# Editing a minibinder against the sigma factor SigL

Our starting design is a 63-residue helical minibinder, modelled against the ECF RNA polymerase sigma factor SigL from Botrimarina mediterranea.

Target sequence: MTLDPNESAESEADRQDRFVRLLSKHSSALYGYVLALTANRHDADDVFQETNVVLLRKWEQFEFGTDFLAWSCAIARYKTLSHLSRSRRQHALDPQLIEALSEKALDAARSADQRRDALLECIGKLGASQSRIVQSRYYHQYSVKEIAENLGMSSARVYRSLASIHRSLHECVQRNLGGVGG

Starting design: MSEERRRRLREELERALETFDEEDLREFLQRYAEDDDFSEEALAYLQIMYQLREIFGRRGRRR

Computed backbone of the complex, before any changes:
Amino acid sequence: MTLDPNESAESEADRQDRFVRLLSKHSSALYGYVLALTANRHDADDVFQETNVVLLRKWEQFEFGTDFLAWSCAIARYKTLSHLSRSRRQHALDPQLIEALSEKALDAARSADQRRDALLECIGKLGASQSRIVQSRYYHQYSVKEIAENLGMSSARVYRSLASIHRSLHECVQRNLGGVGG
Amino acid sequence: MSEERRRRLREELERALETFDEEDLREFLQRYAEDDDFSEEALAYLQIMYQLREIFGRRGRRR
């Protein structure tokens, strides 16, 4: 009687499914990485789409059990540099700065889930008027002018309120993330 | 000198946050990317702005 040593061996279809689930799991962090390097949502959307195409073509090159986020972010960095070299956008980051920022962007991507959880908690601490402004800006996607009209505020006051809210959320998130290492 | 520079950079970041414009944050990052403290802080704000859109936009888009 021989042992059945390969009962756990995956078929190609099973490995592809496992890869797709892994890509889905890290998708938000990968997008955040791309956004950090492009600093522009329009470019980030394009680079992210291009990156996903490459990842799905190169899925067999990924060794399961190793660092998926590092591997996928390395591909995203090359796609970002390629995208920017073809772009005529004046405001795109310098390719040399992209390389310099890449380690910080990867570190941020690694903490993306923890940051999201902290941010949700910190949003829950906002006062009612602050919560209305945040929902107007992000859920309804109103412009500052529309928020001002809907809430009976000046545009200048809405700008100052948003800046104050972002500062409060940033400080709250940093306390939650850095509270142990301090 | 160093404290003066840090204060000025913080004021510029706060101004960029007042407009709530990713383009202004990108311009800030490009100018100060070599300063680890401020590039890290600017990245943190960018990530928070993205995750606010994700949190609220996911609910909006799914409905």
């Amino acid at each position: 009687m021989t042992l059945d040593p390969n009962e756990s061996a995956e078929s190609e279809a099973d490995r592809q499914d496992r890869f797709v689930r892994l890509l889905s799991k890290h998708s938000s962090a990968l997008y955040g990485y791309v956004l950090a390097l492009t600093a522009n949502r329009h470019d980030a959307d394009d680079v992210f789409q291009e990156t996903n195409v490459v990842l799905l073509r190169k899925w067999e090159q990924f060794e399961f059990g190793t660092d998926f986020l590092a591997w996928s972010c390395a591909i995203a960095r090359y796609k970002t540099l390629s995208h920017l070299s073809r772009s005529r956008r004046q405001h795109a980051l310098d390719p040399q700065l992209i390389e310099a920022l890449s380690e910080k962007a990867l570190d941020a991507a690694r903490s993306a889930d923890q940051r999201r959880d902290a941010l949700l908690e910190c949003i829950g601490k906002l006062g009612a008027s602050q919560s209305r402004i945040v929902q107007s800006r992000y859920y309804h996607q109103y412009s500052v002018k529309e928020i001002a009209e809907n809430l009976g505020m000046s545009s200048a006051r809405v700008y100052r309120s948003l800046a104050s809210i972002h500062r409060s959320l940033h400080e709250c998130v940093q306390r939650n993330l850095g509270g142990v290492g301090g | 000198m160093s404290e003066e520079r840090r204060r000025r950079l913080r004021e510029e970041l706060e101004r960029a946050l007042e407009t709530f414009d990713e383009e202004d944050l990108r311009e800030f990052l490009q100018r100060y990317a070599e300063d680890d403290d401020f590039s890290e802080e600017a990245l943190a704000y960018l990530q928070i702005m993205y995750q606010l859109r994700e949190i609220f936009g996911r609910r909006g888009r799914r409905r």

The binder's third helix makes most of the contacts, lying against target residues around Gly32, Leu119, Tyr138 and His170. Its second helix reaches the target loop at His91.

Every structure and effect here comes from computational prediction of the interface, not from measurement. Each candidate is made from, and compared with, the best design so far, called the reference. Edited residues always belong to the binder.

## Gln47 to Ser and Ile55 to Ser

In the third helix, Gln47 hydrogen-bonds to the target's Gly32 backbone, while Ile55 rests against its Arg116, Leu119 and Leu120. What happens if both become serine?

The candidate scores far below the reference and cannot be placed reliably on the target. Serine probably leaves too much space unfilled, though either edit could be responsible.

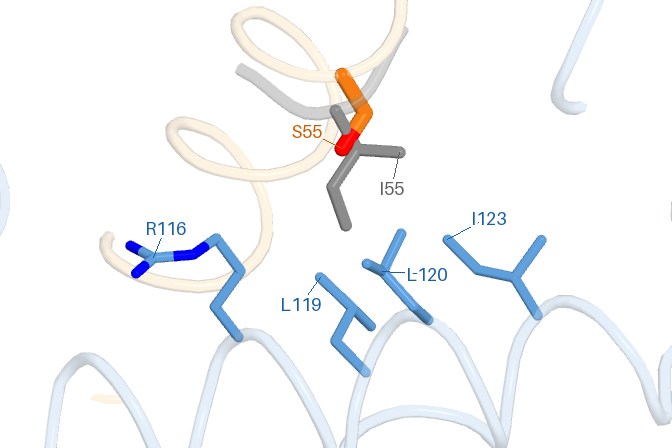
Ile55 to Ser, with the old side chain gray, the new one orange, and target Arg116, Leu119, Leu120 and Ile123 blue. Dashes in these pictures mark polar contacts in a single prediction; the text goes by what most predictions agree on, which may be fewer bonds.

## Tyr45 to Trp and Leu46 to Phe

On the same helix, Tyr45 meets target His166, Arg167 and His170, and Leu46 touches target Leu35. How do larger aromatic side chains fare?

The modelled interaction gets weaker, and no dependable binding arrangement emerges. Crowding at one or both sites is a plausible cause.

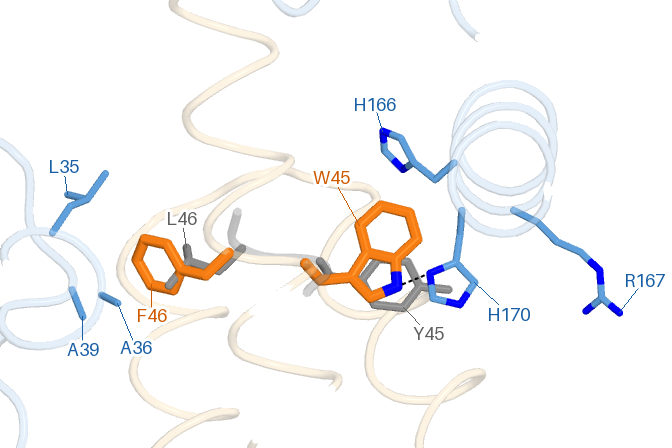
Tyr45 to Trp and Leu46 to Phe, with target Leu35, His166, Arg167 and His170.

## Glu23 to Leu

Glu23, in the second helix, hydrogen-bonds to target His91. What does a nonpolar leucine do here?

The edit is predicted to be tolerated, with no gain, so the reference stands. Leu23 only grazes target Ala39 and Asn40, suggesting that the lost hydrogen bond contributes little.

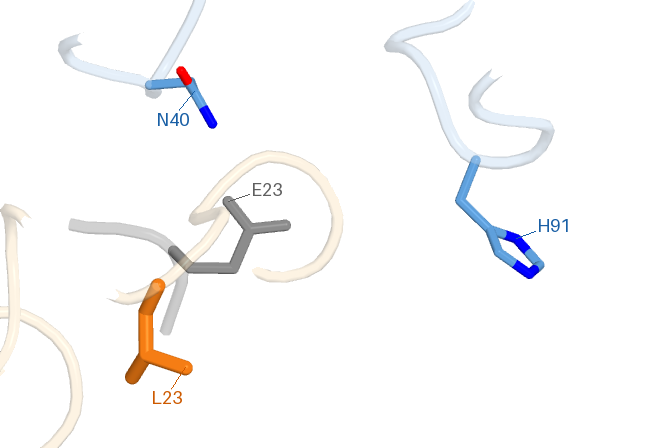
Glu23 to Leu, with target Asn40 and His91.

## Glu23 to Ser and Ala44 to Ser

Suppose serine replaces both Glu23, the partner of target His91, and Ala44, which brushes target His170 from the third helix. Which way does the prediction move?

This candidate scores above the reference and replaces it. Ser44 hydrogen-bonds to His170, Ser23 scarcely reaches target Asn40, and binder Leu29 gains contact with target Leu101. The new hydroxyl beside histidine is an appealing explanation, but neither edit is tested alone.

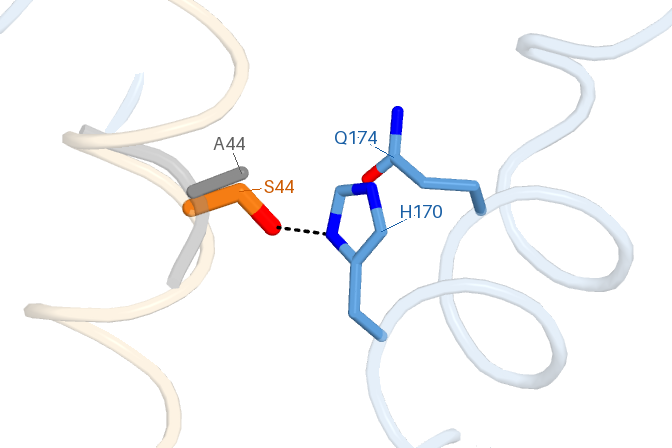
Ala44 to Ser, with target His170 and Gln174.

## Leu43 to Glu and Gln47 to Leu

Leu43, in the third helix, contacts target Ala36, Lys104 and Ala108, while Gln47 hydrogen-bonds to target Gly32 and Arg115. What if the first becomes charged and the second nonpolar?

The pair is predicted to be severely damaging, leaving the binder's placement uncertain. Partly burying a carboxylate may be costly, as may removing glutamine's polar contacts.

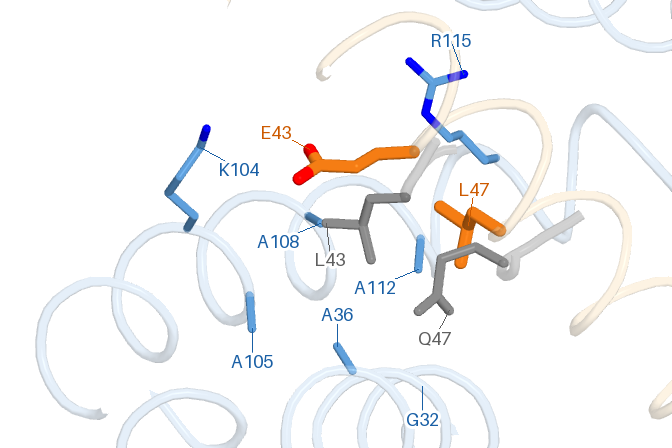
Leu43 to Glu and Gln47 to Leu, with target Gly32, Ala36, Lys104, Ala108 and Arg115.

## Tyr32 to His

Tyr32 sits in a binder loop and has no consistent contact with the target. Does histidine make any difference?

The modelled interaction gets stronger, and His32 is carried forward. It has no regular target partner either, but binder Phe20 gains a backbone hydrogen bond to target Arg137 and contacts with target Ser143 and Val144. The effect may be indirect, since nothing local explains it.

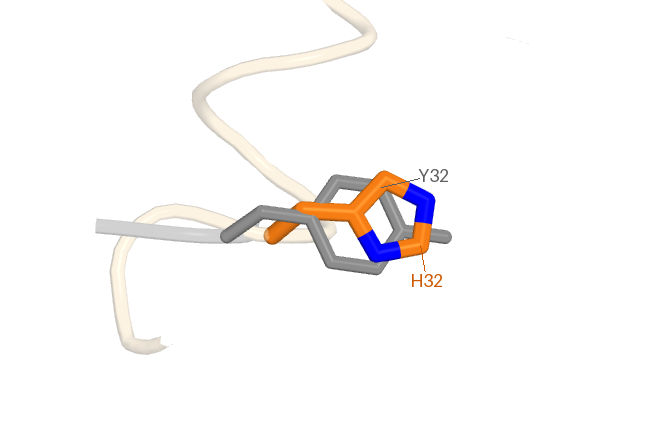
Tyr32 to His, with no target residue close enough to be drawn.

## Arg26 to Ala

From the second helix, Arg26 leans against target Ala39 and Leu93. What follows from trimming it to a methyl group?

The candidate scores about level with the reference and is not kept. Ala26 still touches Ala39, while binder Phe20 shifts toward target Ala163 and His166. The long, charged side chain appears dispensable in this setting.

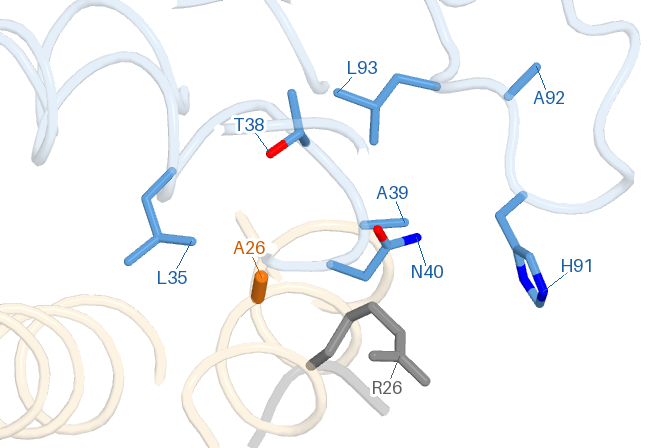
Arg26 to Ala, with target Ala39, Asn40, His91 and Leu93.

## Arg26 to His and Leu52 to Glu

Arg26 touches target Ala39 and Leu93, and Leu52, in the third helix, nestles among target Leu119, Ile123, Tyr138 and Leu169. How do histidine and glutamate compare?

Together they score below the reference. His26 hydrogen-bonds to the backbone of target Thr38 and Ala39, and Glu52 to target Tyr138 and His166, but position 52 loses its aliphatic partners. The new bonds probably cannot repay the cost of putting a charge in a greasy pocket.

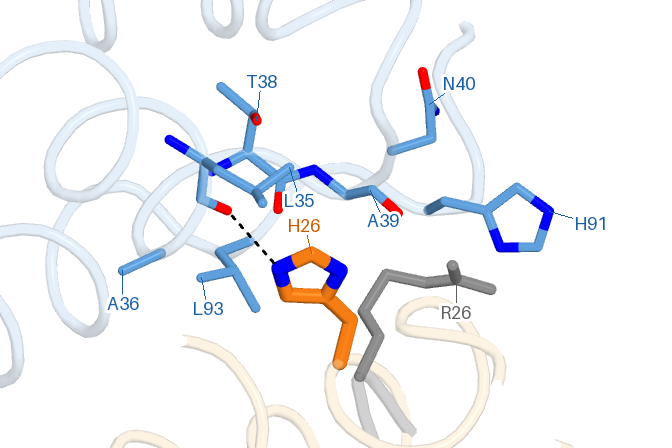
Arg26 to His, with target Thr38, Ala39 and Leu93.

## Gln47 to Leu and Tyr50 to Leu

Gln47 hydrogen-bonds to target Gly32 and Arg115. One turn along, Tyr50 covers target Tyr31, Gly32 and Leu35 and hydrogen-bonds to target Ser28. What comes of leucine at both?

The modelled interaction weakens. Leu47 only skims target Ala108 and Arg115, and Leu50 keeps just Leu35. Leucine likely lacks the reach and polar groups that this surface rewards.

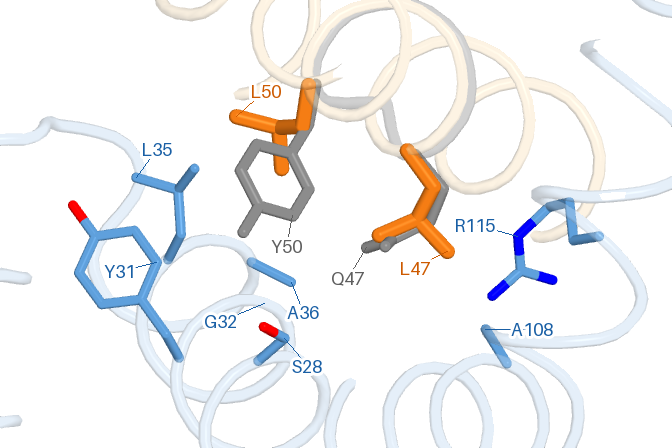
Gln47 to Leu and Tyr50 to Leu, with target Ser28, Tyr31, Gly32, Leu35 and Arg115.

## Glu54 to Leu

Glu54, late in the third helix, also hydrogen-bonds to target Ser28. How does the interface respond to leucine there?

This edit is predicted to be damaging. Leu54 finds no lasting partner, and binder Tyr50 loses its bond to the Ser28 backbone. Glutamate may support a small polar network whose loss outweighs the packing gained elsewhere.

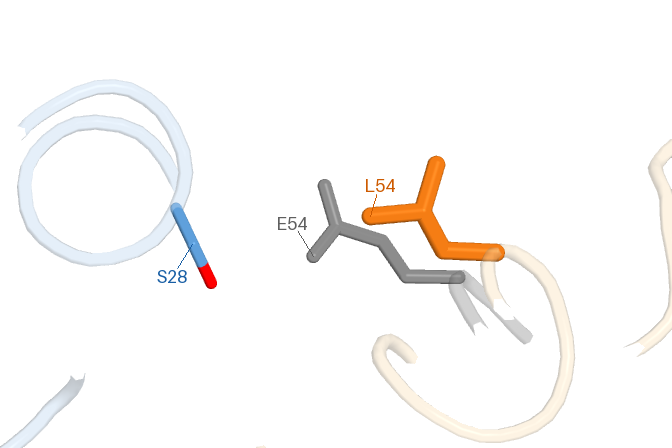
Glu54 to Leu, with target Ser28.

## Tyr50 to Glu and Leu52 to Pro

Tyr50 lies over target Gly32, and Leu52 occupies the target pocket by Leu119 and Tyr138. What should we expect from glutamate and proline?

The candidate scores far below the reference, with no trustworthy placement. Proline may disrupt the helix because it lacks a backbone hydrogen-bond donor, and glutamate is probably a poor substitute for an aromatic ring.

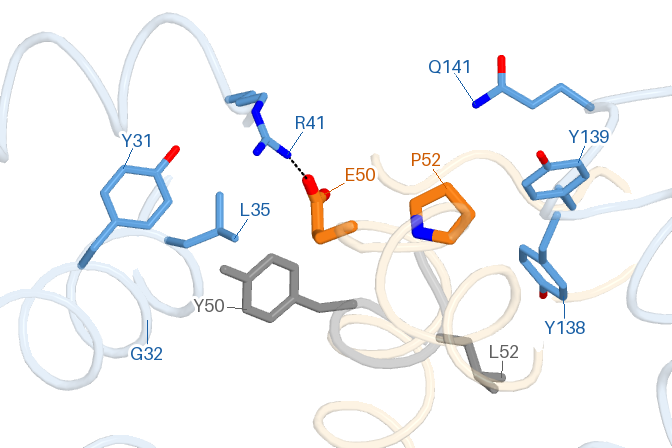
Tyr50 to Glu and Leu52 to Pro, with target Tyr31, Gly32, Leu35 and Tyr138.

## Gln30 to Arg and Glu40 to Leu

Gln30, in the second helix, contacts target Leu93, while Glu40, in the third, hardly reaches target Lys104. What do arginine and leucine bring?

The pair is predicted to be advantageous and joins the reference. Arg30 hydrogen-bonds to the backbone of target Leu37 and His91, Leu40 lies against Lys104, and binder Arg26 gains a bond to the backbone of target Leu35. Arginine suits backbone carbonyls and leucine suits lysine's hydrocarbon stem, so either edit could contribute.

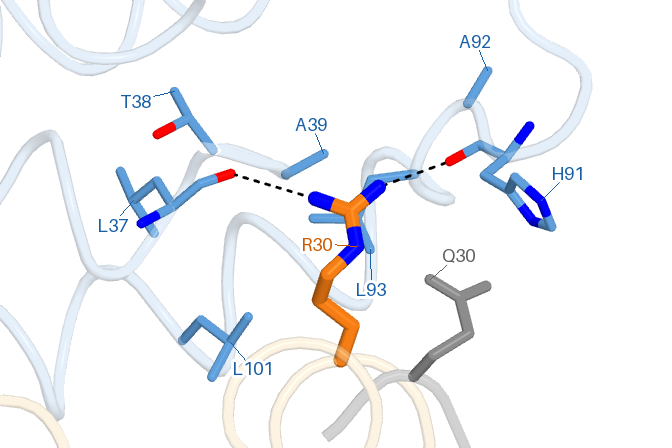
Gln30 to Arg, with target Leu37, Ala39, His91 and Leu93.

## Tyr50 to Ile

Tyr50 still spans target Ser28, Tyr31, Gly32 and Leu35. What happens when isoleucine here is the only edit?

The modelled interaction gets weaker. Ile50 retains only Leu35, and binder Gln47 loses touch with Gly32. As with leucine, hydrophobicity alone seems insufficient: a flat ring probably fits better over glycine while carrying a hydroxyl to Ser28.

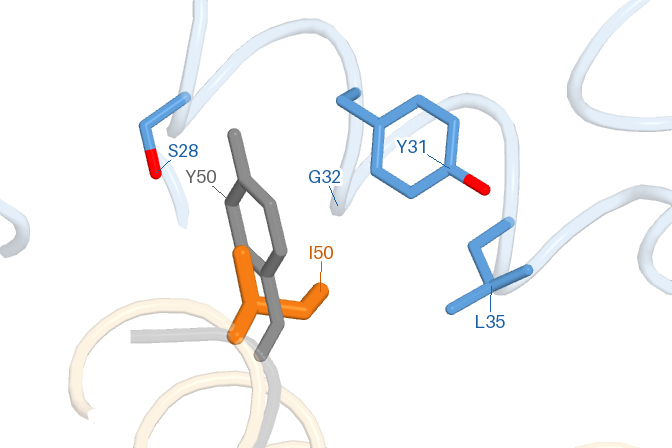
Tyr50 to Ile, with target Ser28, Tyr31, Gly32 and Leu35.

## Leu46 to Met and Ile48 to Leu

Midway along the third helix, Leu46 now touches target Ala36, and Ile48 meets target Leu119, Leu169, His170 and Val173. What results from exchanging these for other nonpolar residues?

The candidate scores below the reference. Met46 adds target Leu35, Leu48 trades Val173 for target His166, and binder Phe20 loses target Ser143 and Ile147. Side-chain shape may matter here, although the two effects cannot be separated.

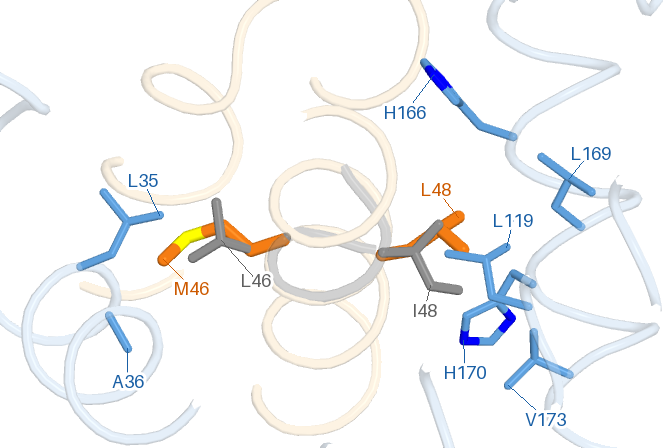
Leu46 to Met and Ile48 to Leu, with target Leu35, Ala36, Leu119, His166 and Val173.

## Ala33 to Val and Gln51 to Leu

Ala33, in a loop, contacts target Leu97, Leu101 and Lys104. Gln51, in the third helix, hydrogen-bonds to the backbone of target Ala112. Where does making both more hydrophobic lead?

The modelled interaction is essentially unchanged, and the reference stays. Val33 exchanges Leu97 for target Ala100, while Leu51 gives up the hydrogen bond and reaches target Leu119. New packing may offset lost polar contacts.

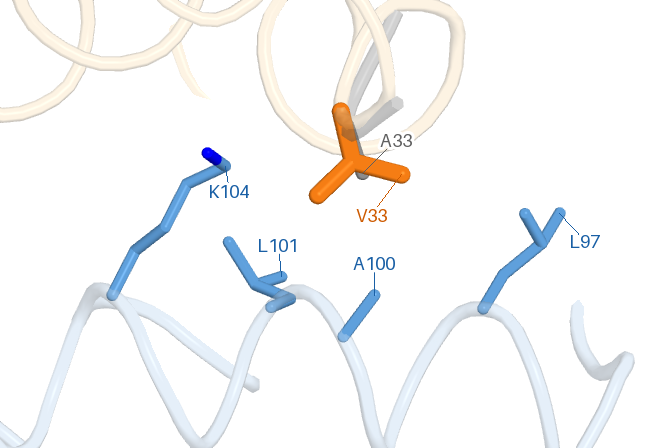
Ala33 to Val, with target Leu97, Ala100, Leu101 and Lys104.

## What does this target want from a binder?

The best design carries Glu23 to Ser, Gln30 to Arg, Tyr32 to His, Glu40 to Leu and Ala44 to Ser. It scores far above the start, with a confidently predicted interface.

Final design: MSEERRRRLREELERALETFDESDLREFLRRHAEDDDFSLEALSYLQIMYQLREIFGRRGRRR

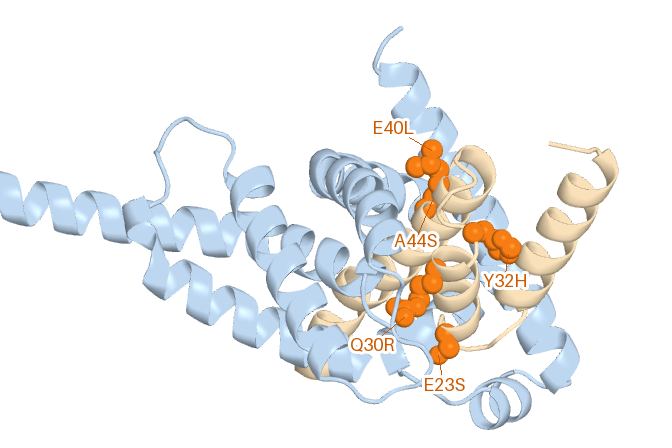
The final complex, with the target pale blue, the binder pale orange, and side chains that differ from the start as orange spheres.

The predictions favor an intact third helix whose hydrophobic Ile48, Leu52, Ile55 and Phe56 cover the target surface around Leu119, Ile123 and Tyr138, although Phe56 is never varied. They favor tyrosine at binder position 50 and glutamate at 54, both reaching target Ser28. Glutamine at 47 also looks worth keeping, though it is only ever edited in pairs.

Around this core, the favored binder has a small hydroxyl at 44 for target His170, arginine at 30 for the target backbone, and leucine at 40 against target Lys104, each supported only as part of a pair. Histidine at 32 is favored for unclear reasons, while positions 23 and 26, and 33 with 51, accept some variation.

The predictions argue against aliphatic replacements for Tyr50 and leucine at 54. With less certainty about the individual edits, they also discourage charge at 43, 50 or 52, proline within the helix, serine at 55, larger rings at 45 and 46, and reshaping the nonpolar pair at 46 and 48.